The target is a type II toxin-antitoxin system HicA family toxin from Sphingobacteriaceae.

Target sequence: MLTITNHTLEKLEMLLKTAGYRVRYEKGNFKTGACLLQSSRVVVVNKFANLESKIASVAELARTLEIDHNLLDDKQVAFLHQLKQTTLQL

Starting minibinder sequence: ETLEERNQQAINLILIEARIFVEEDIEKGSREETVNFIVRSYQYMRKLGASKEQLKELLDIFADFLNQ

Backbone model:
């Protein structure tokens, strides 16, 4: 259900940023992720990944990370719920 | 991907996060939190099979923090 566009990636970034996560784009030999060993709340996106991979990775992080819905506006809460519903079909 | 490949990718991510964490904590001045992060990261990287060079890279990040 996610459209592979820069707009989709921007929505995912904004969702995480509003939830208190810093989103950094970095070069390196690593898979996009968040470090669960620290309270820094940083999501690191592999800059070399193509757009589809970036969207897939960040969407999966948004589904699994702890996000306080009270920090989000109504559109973002709806978007997050949509992300979690699509996991059941994948 | 193999377990070794997954572990190496996790180690590389930890090193990137360490650089970011140190950058943020320099501004905030929380040395205790940074020390705890470095210790935990070192232990976990060893558990994942990090090389001596990778462990040294983590310690170099910490040394740069201390020189700020």
């Amino acid at each position: 259900m996610l459209t592979i566009t820069n707009h989709t990636l921007e929505k995912l970034e904004m969702l995480l940023k509003t939830a208190g996560y810093r989103v950094r784009y970095e070069k390196g030999n690593f898979k996009t992720g968040a470090c669960l060993l620290q309270s820094s709340r940083v999501v690191v996106v592999n800059k070399f990944a193509n757009l589809e991979s970036k969207i897939a990775s960040v969407a999966e992080l948004a589904r699994t990370l702890e996000i306080d819905h009270n920090l989000l506006d109504d559109k973002q809460v709806a978007f997050l719920h949509q992300l979690k519903q699509t996991t059941l079909q994948l | 991907e193999t377990l070794e490949e997954r572990n190496q990718q996790a180690i590389n991510l930890i090193l990137i996060e360490a650089r970011i964490f140190v950058e943020e904590d320099i501004e905030k001045g929380s040395r205790e939190e940074t020390v705890n992060f470095i210790v935990r990261s070192y232990q976990y990287m060893r558990k994942l099979g990090a090389s001596k060079e990778q462990l040294k890279e983590l310690l170099d990040i910490f040394a740069d923090f201390l020189n700020q």

All structures and binding effects described here are computed predictions, not measurements.

Q: Binder Asn12 hydrogen-bonds to the backbone of target Asn29, Leu13 rests on target Phe30, Gly33 and Val44, and Glu24 forms a salt bridge with target Arg22. What follows from mutating asparagine 12 to histidine, leucine 13 to tyrosine and glutamate 24 to isoleucine?

A: The combination is predicted to diminish binding and is dropped. The mutant cannot be placed reliably on the target, and no single mutation can be blamed.

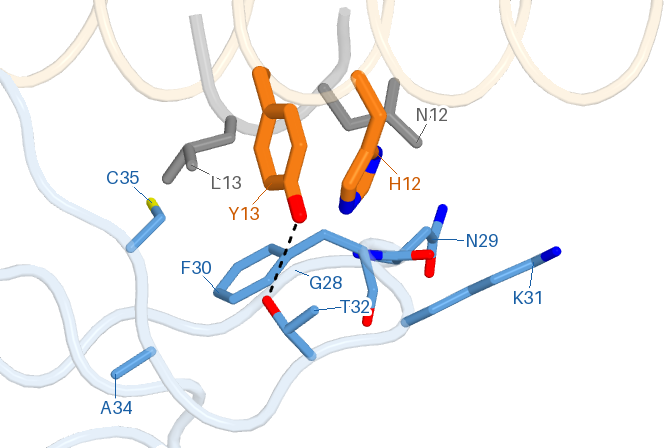
Leucine 13 to tyrosine and asparagine 12 to histidine near target Asn29 and Phe30, with old side chains gray, new ones orange and target residues blue. Here and below, any dashes link polar atoms that lie close in one sampled model; a bond that most other predictions lack is treated as absent in the text.

Q: What does glutamate 24 to tyrosine do alone, replacing the partner of target Arg22?

A: The calculation disfavors it, and the binding geometry becomes uncertain. Losing a negative charge beside arginine is a plausible cause.

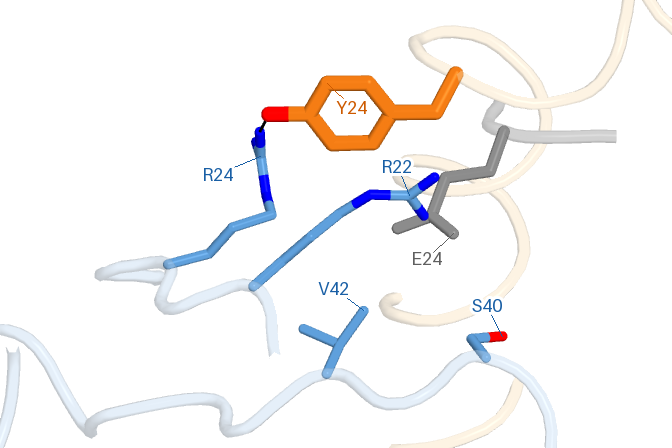
Glutamate 24 to tyrosine beside target Arg22 and Arg24.

Q: Binder Ile16 touches target Glu26, Phe30 and Val44. How does isoleucine 16 to valine fare?

A: It is predicted to be neutral, so the parent sequence stays. Valine still reaches target Glu26 and Phe30, suggesting that the extra methyl group is dispensable.

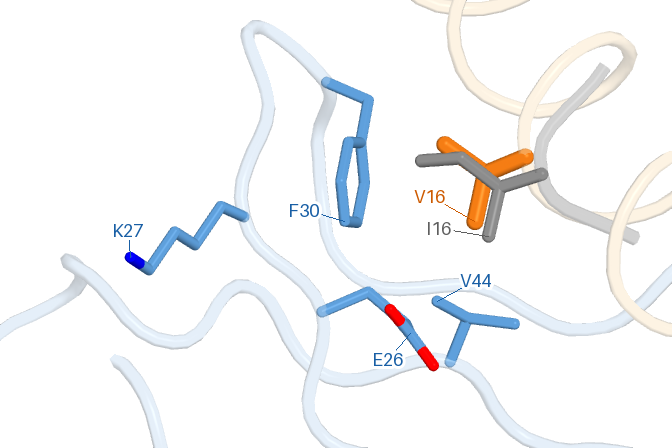
Isoleucine 16 to valine with target Glu26, Phe30 and Val44.

Q: Binder Phe21, on the first helix, leans on target Ser40. What about phenylalanine 21 to valine?

A: Predicted binding is about the same, and Phe21 is retained. Valine only grazes target Arg22 and Val42, but binder Phe37 now meets target Ser40, perhaps compensating.

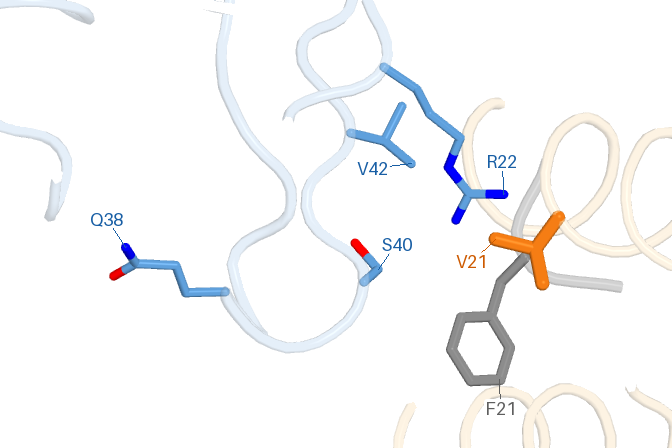
Phenylalanine 21 to valine near target Arg22, Ser40 and Val42.

Q: On the binder's second helix, Phe37 just brushes target Cys35. What is the effect of phenylalanine 37 to histidine?

A: It is predicted to be deleterious, with no dependable model of the complex. So faint an original contact does not explain the result.

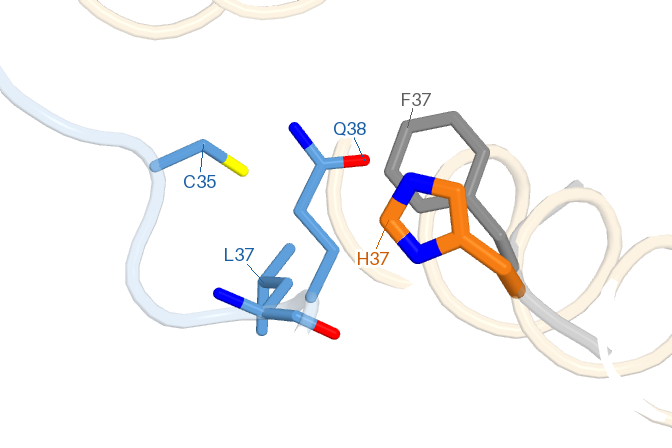
Phenylalanine 37 to histidine, overlaid on the parent's pose, near target Cys35 and Leu37.

Q: Binder Ile20 lies against the target strand residues Arg24 and Val42. How does isoleucine 20 to glutamine compare?

A: This mutant is disfavored by the calculation and set aside. Its placement is unclear, but a polar amide may be a poor match for valine and arginine's hydrocarbon stem.

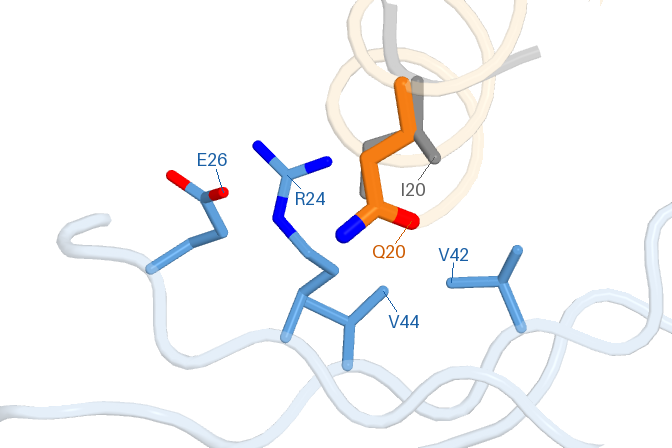
Isoleucine 20 to glutamine, overlaid on the parent's pose, with target Arg24 and Val42.

Q: Binder Glu17 touches target Cys35 and hydrogen-bonds to its backbone. What comes of glutamate 17 to isoleucine?

A: It is predicted to boost binding, and the mutant becomes the parent sequence. Ile17 keeps the contact without the hydrogen bond, while binder Glu33 gains one to target Ser39. A nonpolar side chain probably suits this largely hydrophobic strand surface better than a charge.

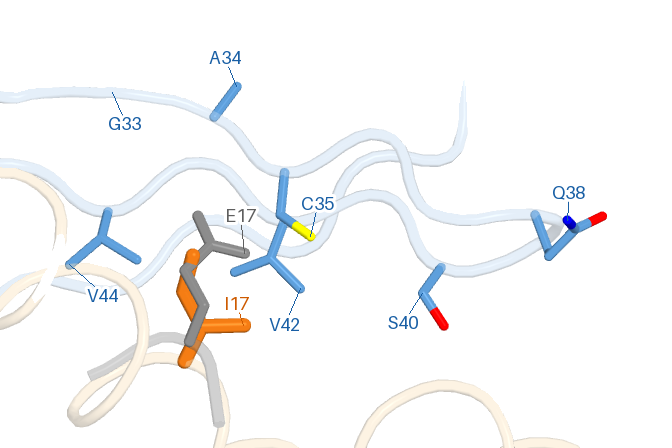
Glutamate 17 to isoleucine facing target Cys35, Val42 and Val44.

Q: In this new parent sequence, what does isoleucine 20 to phenylalanine do to the contact with target Arg24?

A: The mutation is predicted to diminish binding. No trustworthy arrangement emerges, so the contact's fate is unknown; the rigid ring may be too bulky.

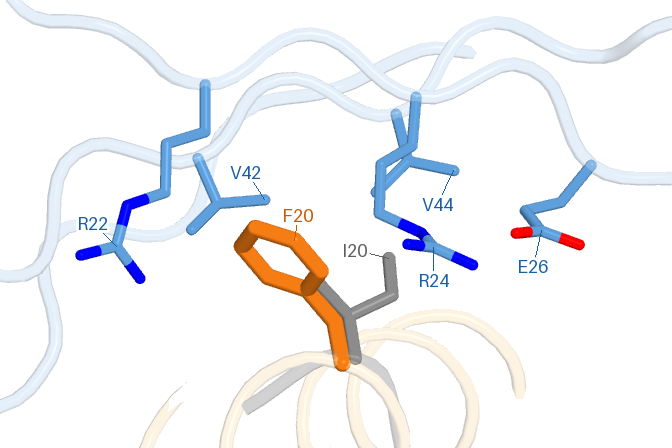
Isoleucine 20 to phenylalanine near target Arg24 and Val42.

Q: And isoleucine 20 to glutamate, next to the same target arginine?

A: The calculation strongly disfavors it, so Ile20 remains. Although a salt bridge looks possible, the model settles on no clear complex. The site seems to need nonpolar packing, and nearby target Glu26 might repel an acid.

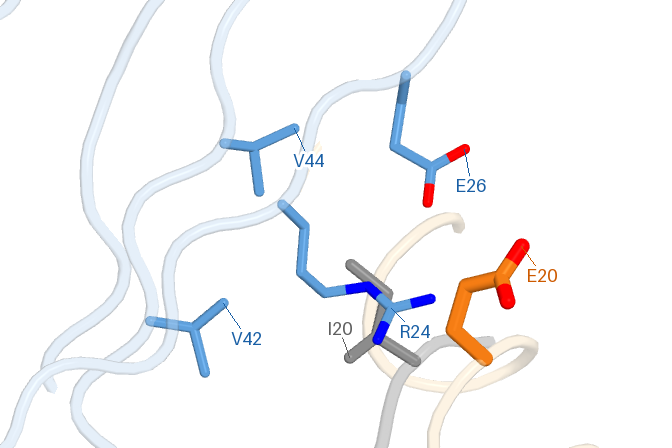
Isoleucine 20 to glutamate with target Arg24, Glu26 and Val42.

Q: Binder Gln9 sits against the target loop at Asn29, Phe30 and Lys31. How does glutamine 9 to alanine fare?

A: It is predicted to be deleterious and is not kept. The new contacts are uncertain, but alanine is probably too short to support this loop.

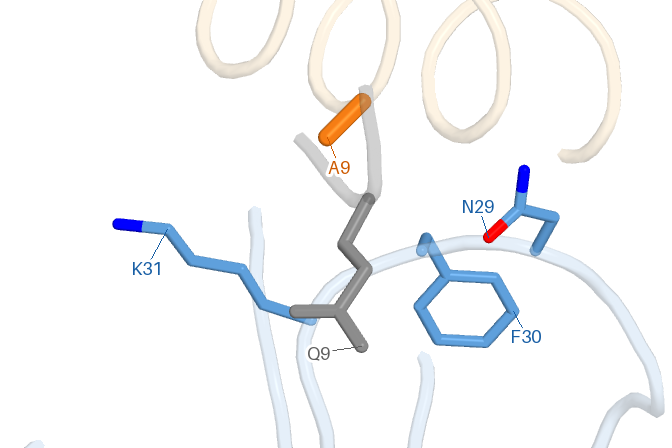
Glutamine 9 to alanine beside target Asn29, Phe30 and Lys31.

Q: Gly29, in a binder loop, has no consistent contact with the target. What about glycine 29 to serine?

A: This mutation is predicted to boost binding greatly and enters the parent sequence. Ser29 hydrogen-bonds to target Ser39, while binder Asp25 gains a salt bridge with target Arg22 and a contact with target Ser40. Replacing flexible glycine may also steady the loop and help position Asp25.

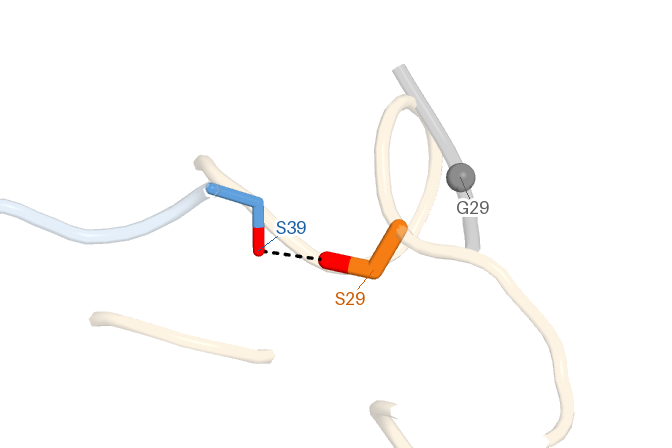
Glycine 29 to serine near target Ser39, with the old binder overlaid on the new pose.

Q: Binder Asp25 now pairs with target Arg22 and hydrogen-bonds to target Ser40. What follows from aspartate 25 to alanine?

A: It is predicted to be strongly deleterious, and Asp25 stays. Alanine makes no lasting contact, and binder Ser29 loses its bond to target Ser39, although binder Glu24 gains packing against target Arg22. The aspartate appears to anchor this polar network.

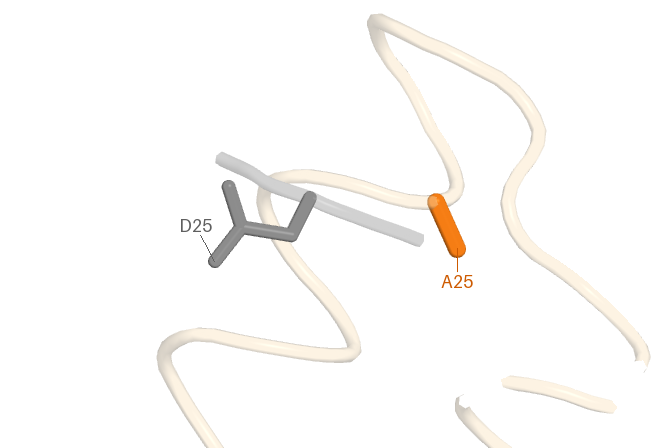
Aspartate 25 to alanine, with the old binder overlaid on the new pose.

Q: Binder Glu1 forms a salt bridge with target Lys31, Ile17 touches target Cys35, and Ile20 touches target Arg24. How do glutamate 1 to glutamine, isoleucine 17 to phenylalanine and isoleucine 20 to leucine fare together?

A: The calculation favors the trio, which is carried forward. Gln1 hydrogen-bonds to target Lys31, Phe17 spreads across target Ala34, Cys35, Val42 and Val44, and Leu20 still meets target Arg24, which loses its salt bridge with binder Glu23. The ring's wider coverage may help, but its contribution is not isolated.

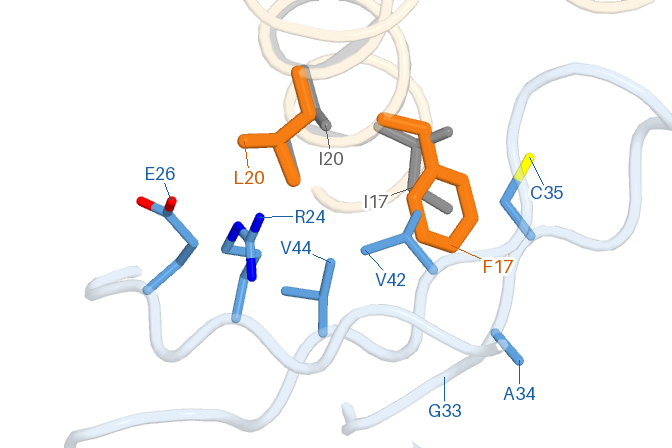
Isoleucine 17 to phenylalanine and isoleucine 20 to leucine with target Arg24, Cys35 and Val42.

Q: With binder Phe21 still against target Ser40, what does phenylalanine 21 to threonine do?

A: It is predicted to diminish binding sharply and is discarded. Thr21 touches target Leu37, but binder Gln9, Phe17 and Asp25 lose their respective links to target Lys31, Val42 and Arg22. Since similarly sized valine is tolerated in an earlier parent sequence, polarity or the changed surroundings may matter more than size.

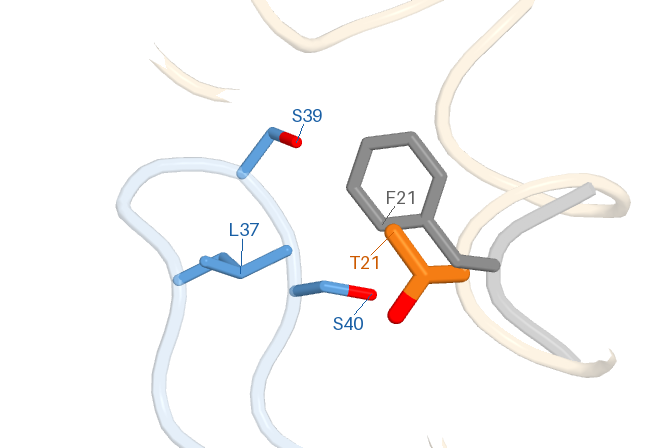
Phenylalanine 21 to threonine near target Leu37, Ser39 and Ser40.

Q: Binder Ile16 contacts target Glu26, Phe30 and Val44, Leu20 meets target Arg24, and Ser29 bonds to target Ser39. What about combining isoleucine 16 to valine, leucine 20 to isoleucine and serine 29 to alanine?

A: The set is predicted to be neutral, leaving the parent sequence unchanged. Val16 keeps the same partners, Ile20 picks up target Val42 as Phe17 loses it, and Ala29 only skims target Ser39. New contacts, including binder Glu33 bonding to the backbone of target Gln38, may offset the lost hydrogen bond, or alanine may steady the loop much as serine would.

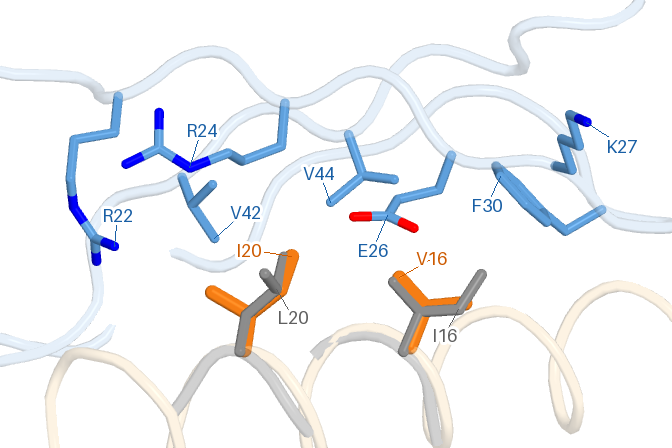
Isoleucine 16 to valine and leucine 20 to isoleucine with target Arg24, Phe30 and Val42.

Q: Binder Phe17 covers the strands around target Cys35, Asp25 engages target Arg22 and Ser40, and Arg40 lightly touches target Leu37. What results from phenylalanine 17 to tyrosine, aspartate 25 to glutamate and arginine 40 to alanine?

A: The mutant is strongly disfavored by the calculation and is dropped. Its complex is too uncertain to interpret, and this mutant alone cannot separate the three effects.

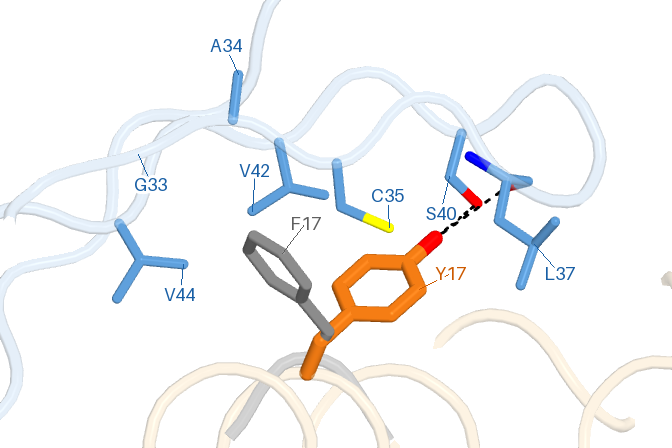
Phenylalanine 17 to tyrosine facing target Ala34, Cys35, Val42 and Val44.

Q: What does aspartate 25 to glutamate do by itself, opposite target Arg22 and Ser40?

A: It is predicted to be strongly deleterious, with no convincing bound arrangement. The charge is unchanged, so the extra methylene probably misplaces the carboxylate. This could account for the preceding result, leaving binder Tyr17 and Ala40 unjudged.

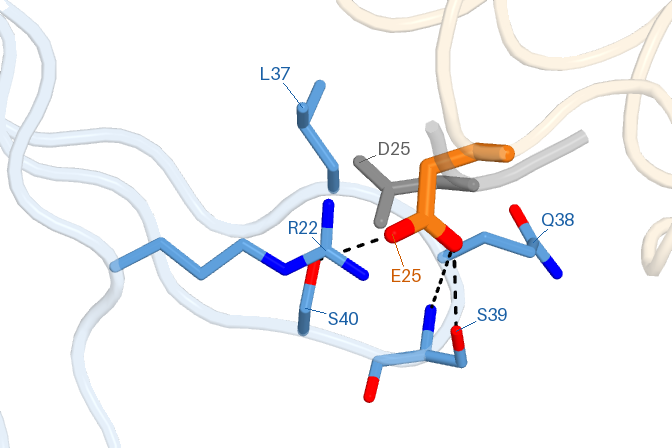
Aspartate 25 to glutamate near target Arg22, Ser39 and Ser40.

The best design overall carries Gln1, Phe17, Leu20 and Ser29, and the calculation strongly favors it over the start.

Final sequence: QTLEERNQQAINLILIFARLFVEEDIEKSSREETVNFIVRSYQYMRKLGASKEQLKELLDIFADFLNQ

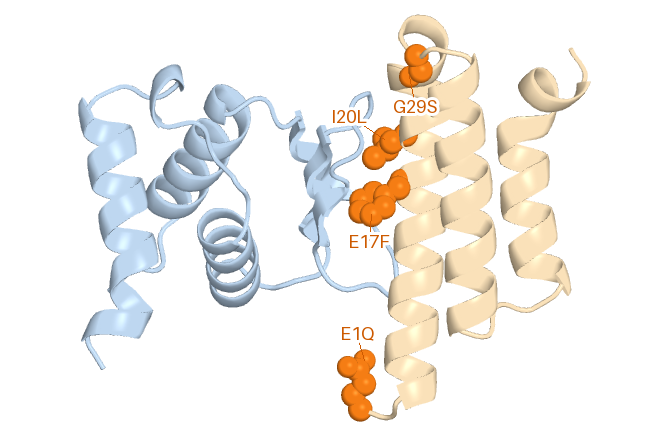
The whole final complex, with the target pale blue, the binder pale orange and side chains that differ from the start as orange spheres.

The predictions favor a binder whose first helix lays a nonpolar face across the target's strands and Phe30. That face uses Leu13, isoleucine or valine at 16, a hydrophobic residue at 17 (phenylalanine in the best design) and leucine or isoleucine at 20. Polar contacts flank it: binder Gln9 against target Asn29 to Lys31, Glu24 paired with target Arg22 and Arg24, and the short Asp25 joining target Arg22 and Ser40. At binder position 29, beside target Ser39, serine is strongly preferred to glycine.

In the binder, the predictions argue against polar or aromatic residues at 20, alanine or glutamate at 25, threonine at 21, alanine at 9, tyrosine at 24 and histidine at 37.